Replacing residues in a minibinder against a Clostridiaceae HEAT repeat protein

The starting design was an 84-residue helical minibinder, modelled with its third helix lying across helices of a HEAT repeat domain-containing protein from a Clostridiaceae bacterium. All structures and binding outcomes here were computed, not measured.

Target: MFRITTEKIEKWKSKNNVDKILKAMNYKDSSIRLAAIKAAGTMKNEQLLNTLILFLRDDPDPTIRLNAAEALGKMGVARSQDHLAYVGENDTDEKVREKAMEATKEIIAKKMQTEE

Starting binder: NDDDDNIKKLRKEFEKFKKKLDKLMKDPEKFNPKIARDALKELKRLEKKADKYGAEELYIEIKVFAGDVEYQLFKLEKAAKAAQ

Computed backbone of the complex, before any changes:
Amino acid sequence: MFRITTEKIEKWKSKNNVDKILKAMNYKDSSIRLAAIKAAGTMKNEQLLNTLILFLRDDPDPTIRLNAAEALGKMGVARSQDHLAYVGENDTDEKVREKAMEATKEIIAKKMQTEE
Amino acid sequence: NDDDDNIKKLRKEFEKFKKKLDKLMKDPEKFNPKIARDALKELKRLEKKADKYGAEELYIEIKVFAGDVEYQLFKLEKAAKAAQ
Repeated sequence: MFRITTEKIEKWKSKNNVDKILKAMNYKDSSIRLAAIKAAGTMKNEQLLNTLILFLRDDPDPTIRLNAAEALGKMGVARSQDHLAYVGENDTDEKVREKAMEATKEIIAKKMQTEE
Repeated sequence: NDDDDNIKKLRKEFEKFKKKLDKLMKDPEKFNPKIARDALKELKRLEKKADKYGAEELYIEIKVFAGDVEYQLFKLEKAAKAAQ
């Protein structure tokens, strides 16, 4: 697979092809990486979760961190909550902090719906 | 083969350390900033070994857990400052 397109990402998402989505998340083209990050947020998977958390905390590009926060909120897995809360309080970028706080609230709301 | 054996040993080392630290983080009488900082140093050593061995999945797991510890340290330091 030498060239990744957004059409391929949508196909891999629909087929739950985690390995291809992981490769796309590290692709050279930033628009493809962002599309893969968004797709990962809709696919409940442990490796995708861990990779999104790493991007949220360690990526030097605030656009990547922002989209990782959004994807984690959409994925809704409780384990990401503390990482999002930390970023919401400490990230140098205001938009990233805002998105991380929104994602934290989203995860909390989902937990309340399922714990009753 | 040698790297495979090294990765297996490192994973066992990390899981044992993680289990111990998870217990400590739940005990407010035992978990403190010094323990958290020491844990972060140990996790950085494990991270560097995972990177050296090419253990990508383990590398990510170690860094994610280090983030959990960083957040616990942040909460402890924030609480200590508020008490002043």

Binder residues I60, K63 and V64 covered the target's N50, I53 and L54, while the binder's Y71 and F74 lay around target Y86, with polar contacts in between. Each step made replacements in the current lead and was compared with it.

The first step was K63I+Y71H. K63 had rested on target L54 and formed a salt bridge with D58, and Y71 had covered target D82, A85 and Y86. With this pair, predicted binding came out weaker. No reliable pose emerged; losing the lysine's charge, shrinking the ring, or both could have been responsible.

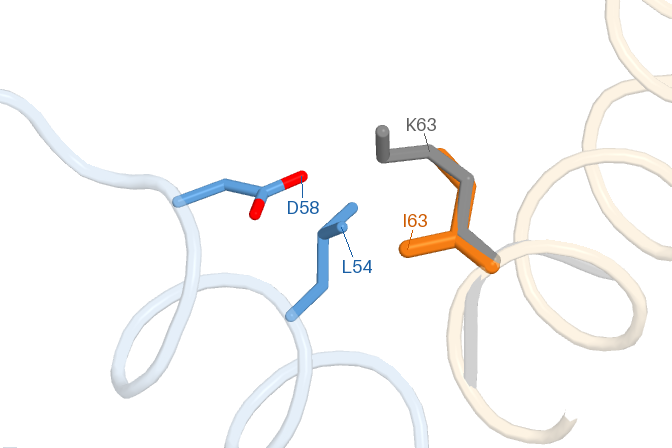
K63I overlaid on the earlier pose near target L54 and D58, with the old side chain gray, the new one orange and target residues blue. Throughout, dashed lines are the polar contacts of just the one model drawn; a bond that most other predictions lack is treated as absent in the text.

Next came I60T+V64F, where I60 had touched target N50, and V64 both N50 and I53. The target was predicted to find this a looser partner. Its placement was uncertain, though phenylalanine may have been too bulky for the valine's space.

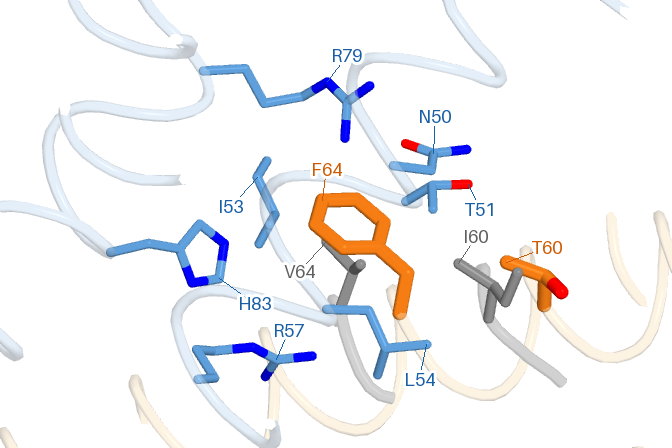
I60T+V64F with target residues including N50, I53 and L54.

D68T+E70D altered a hydrogen bond from D68 to target H83 and a salt bridge from E70 to target R57. Expected affinity fell, and the complex could not be modelled with confidence. Threonine lacks a charge and aspartate has less reach than glutamate, so either link might have suffered.

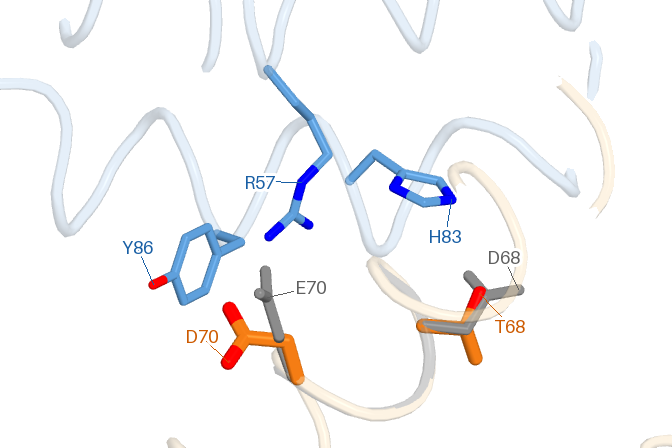
D68T+E70D overlaid on the earlier pose, with target R57, H83 and Y86.

E47A replaced a second-helix residue that had no consistent target contact. Taken on its own, it appeared to favor binding greatly in the model, and it became the current lead. A47 made no steady contact either, although binder E70 now rested against target Y86. Alanine may have stabilized the helix or relieved charge repulsion.

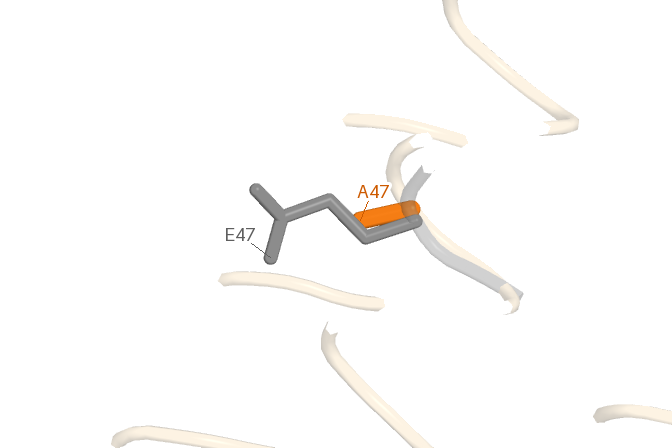
E47A, with no target residue close enough to show.

In E61N+F74L, E61 had only grazed target N50, whereas F74 had spanned target Y86, E89 and N90. Computed binding came out much weaker. N61 gained a hydrogen bond to N50, but L74 reached only Y86, and binder E70 lost its packing there. The new bond probably could not make up for the lost aromatic surface.

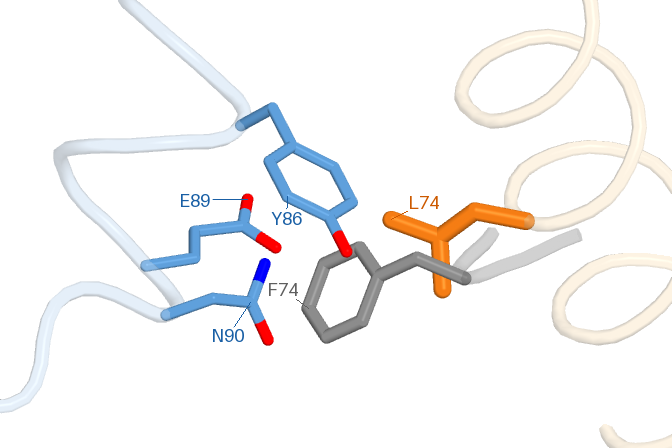
F74L beside target Y86, E89 and N90.

I60N+E61Q changed I60, by then lying on target N50 and L54, and E61 at the fringe of N50. The prediction was a far looser partner, with no dependable pose. Asparagine may have been too polar to sit against a leucine.

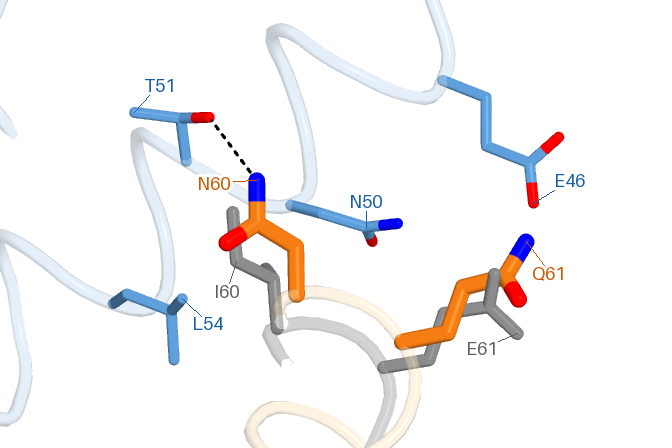
I60N+E61Q with target E46, N50, T51 and L54.

D68Y+E70Y followed. D68 had bonded to target H83, near the like charge of D82, and E70 had engaged target R57 and Y86. Predicted affinity dropped sharply, and the binder's position was unresolved. Any relief of repulsion was presumably outweighed by added bulk or lost polar pairing.

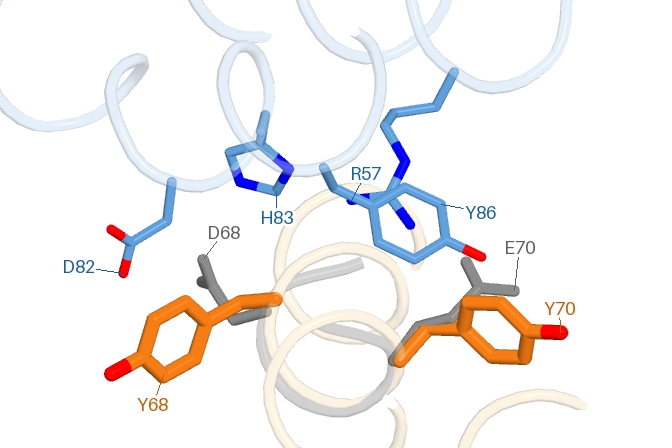
D68Y+E70Y overlaid on the earlier pose, with target R57, D82, H83 and Y86.

E57L+I60T involved binder E57, which had brushed target Q47, and I60 on target N50 and L54. Together they appeared to favor modelled binding and were carried forward. L57 settled against Q47, possibly supplying the gain, while T60, branched like isoleucine, kept the old contacts. That cast suspicion on V64F in the earlier pairing.

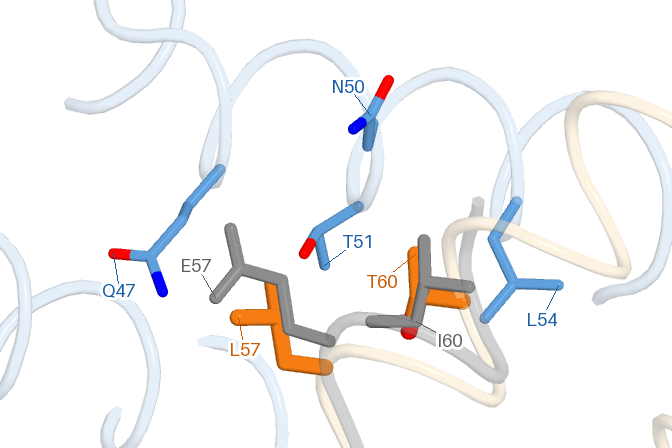
E57L+I60T with target Q47, N50, T51 and L54.

A47E restored glutamate where the binder's alanine had made no steady contact. With it, predicted binding came out far weaker. E47 again stayed off the target, so contacts did not explain the result, but the preference for alanine held in both directions.

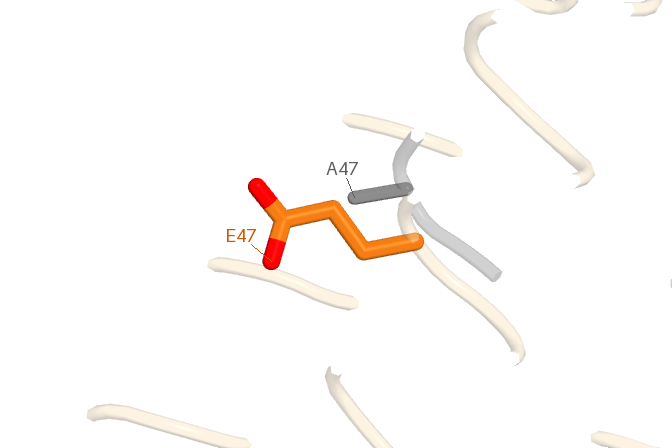
A47E, with no target residue within drawing range.

The next step, L57A+E61Q, changed the leucine on target Q47 and the glutamate skimming target N50. The target was expected to hold this version more loosely. A57 no longer reached the target and Q61 remained marginal, suggesting that binder position 57 needed some bulk.

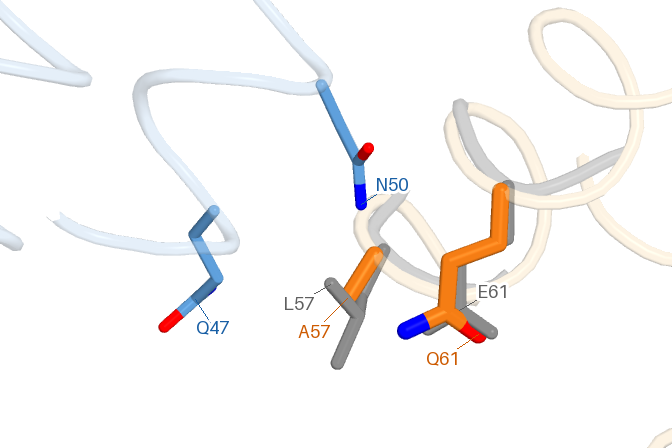
L57A+E61Q near target Q47 and N50.

Y71L removed the ring lying over target D82, A85 and Y86. Computed affinity fell. L71 touched D82, H83 and Y86, and binder D68 and K75 gained salt bridges to target R79 and D82, respectively. However, G67 lost its backbone hydrogen bond to target R57, E70 its packing on Y86, and F74 its contact with E89. The tyrosine seemed to help seat the whole helix.

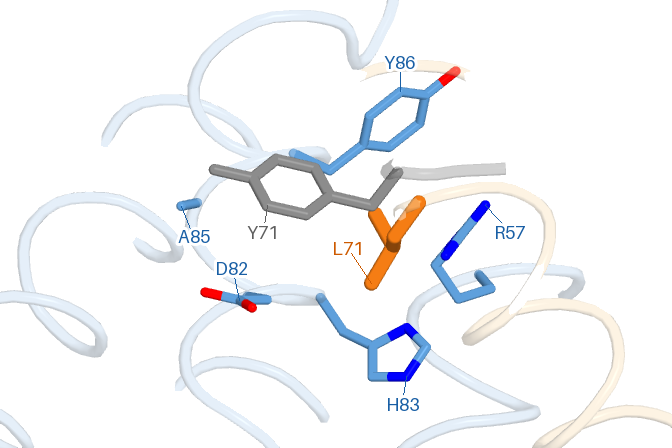
Y71L among target R57, D82, H83, A85 and Y86.

D68E lengthened the acid that had hydrogen-bonded to target H83. By itself, it appeared to disfavor binding strongly in the prediction. E68 merely leaned on H83, so the extra methylene probably spoiled the bond's geometry.

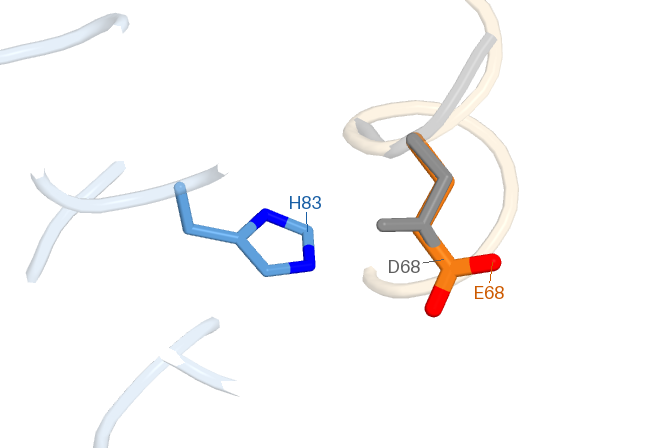
D68E beside target H83.

Then came T60S+E70L+Q72H+F74A. On the target, T60 had touched N50 and L54, E70 had bonded to R57 and Y86, Q72 had grazed D82, and F74 had covered Y86, E89 and N90. Modelled binding came out much weaker, without a trustworthy pose. Both a charge and a ring were gone, so no single cause could be assigned.

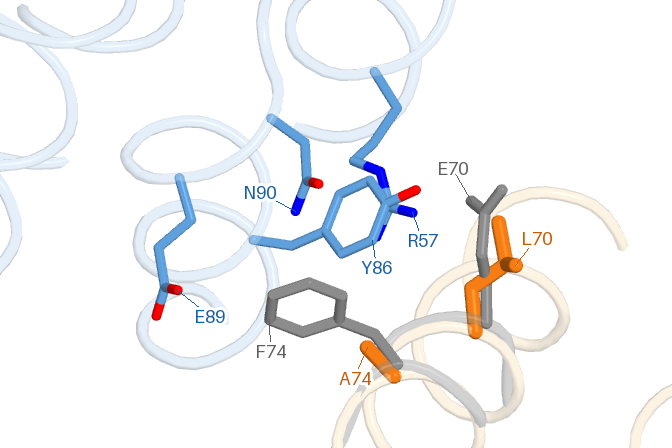
E70L+F74A overlaid on the earlier pose, with target R57, Y86, E89 and N90.

Y59F+Y71F removed the hydroxyls from Y59, at the edge of target L54, and Y71, on target D82, A85 and Y86. This was predicted to be a far looser partner. Both rings kept their contacts, and binder E70 lost its packing on Y86, which hardly explained so large a drop.

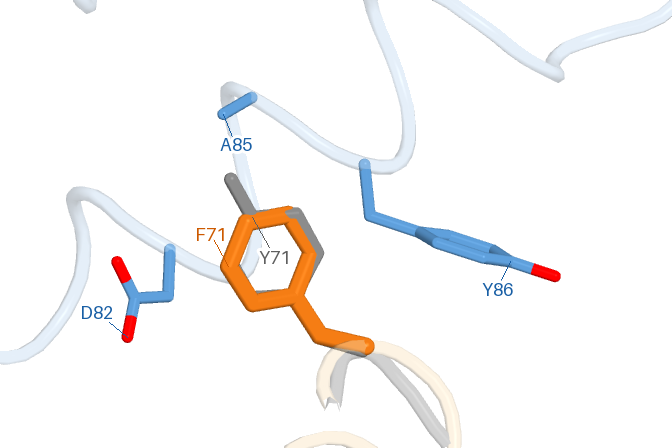
Y71F with target D82, A85 and Y86.

D68E+Y71F revisited the hydrogen bond to target H83 and the ring over target D82, A85 and Y86. Expected affinity declined, though less than with D68E alone. F71 kept its contacts, and E68 again only leaned on H83 but now formed a salt bridge with target R79, perhaps a partial compensation.

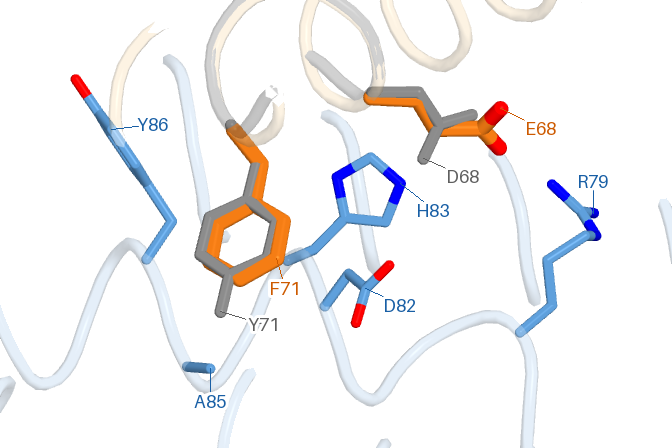
D68E+Y71F with target R79, D82, H83, A85 and Y86.

V64S replaced the valine nestled against target N50 and I53. Taken alone, it appeared to disfavor modelled binding heavily, and no convincing pose was found. Considered alongside V64F, this suggested a need for a compact hydrophobic side chain.

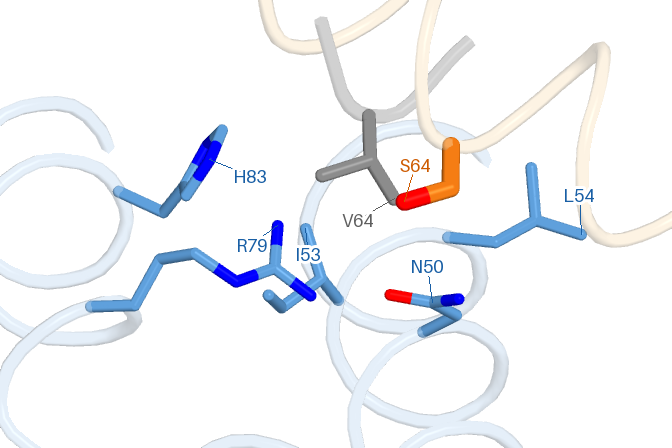
V64S with target N50, I53, L54, R79 and H83.

D2N+L40Y+A55G+K75L changed two loop residues and one each in the second and third helices, none in steady contact with the target. Predicted binding came out stronger, making this the current lead. The new residues also stayed clear of the target, leaving the gain unexplained by contacts.

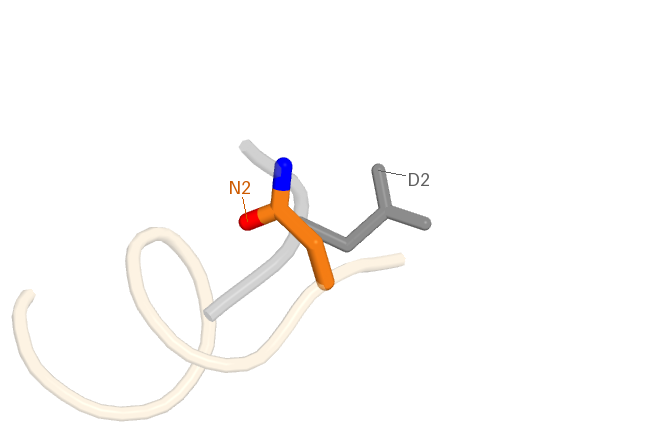
D2N, with no target residue near enough to appear.

L57Y+E61L replaced the leucine on target Q47 and the glutamate bordering target N50. The target was predicted to find this a tighter partner, and both replacements were kept. Y57 retained Q47 and hydrogen-bonded to N50, L61 remained peripheral, and binder D68 gained a salt bridge to target R79. Tyrosine's combination of packing and polarity plausibly suited these amides, although it was never tested separately.

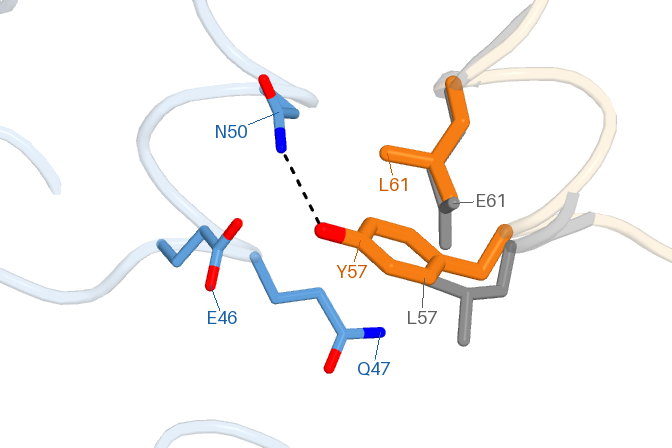
L57Y+E61L near target E46, Q47 and N50.

That design was the best overall, with a confidently modelled interface and far stronger predicted binding than the start. It carried D2N+L40Y+E47A+A55G+E57Y+I60T+E61L+K75L.

Final binder: NNDDDNIKKLRKEFEKFKKKLDKLMKDPEKFNPKIARDAYKELKRLAKKADKYGGEYLYTLIKVFAGDVEYQLFLLEKAAKAAQ

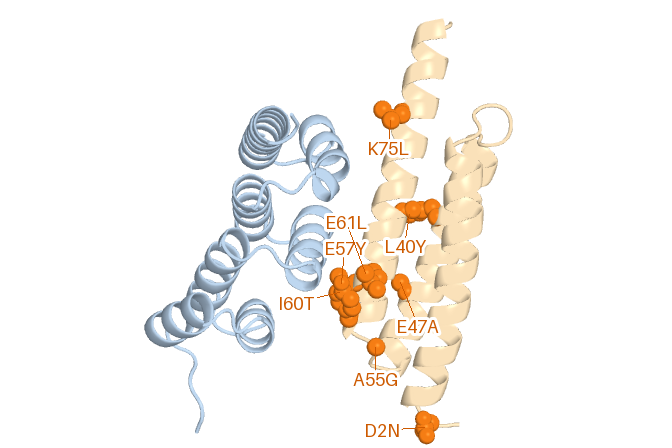
The final complex, with the target pale blue, the binder pale orange and side chains differing from the start as orange spheres.

For this target, the predictions favored a helix with packing at both ends and precisely sized acids between. At one end, the preferred binder had tyrosine at 57 against target Q47 and N50, Y59 and a branched residue at 60 on target L54, K63 reaching target D58, and compact, hydrophobic V64 on target I53. In the middle, it paired G67's backbone and E70 with target R57, and the short D68 with target H83 and R79. At the other end, it kept aromatic Y71 and F74 around target Y86.

The predictions argued against glutamate at binder position 47 or 68, serine at 64 and leucine at 71. Designs that shrank F74 or replaced E70 also fared worse, though always with other replacements present. Extra hydrogen bonds or salt bridges did not rescue designs that had lost these established contacts.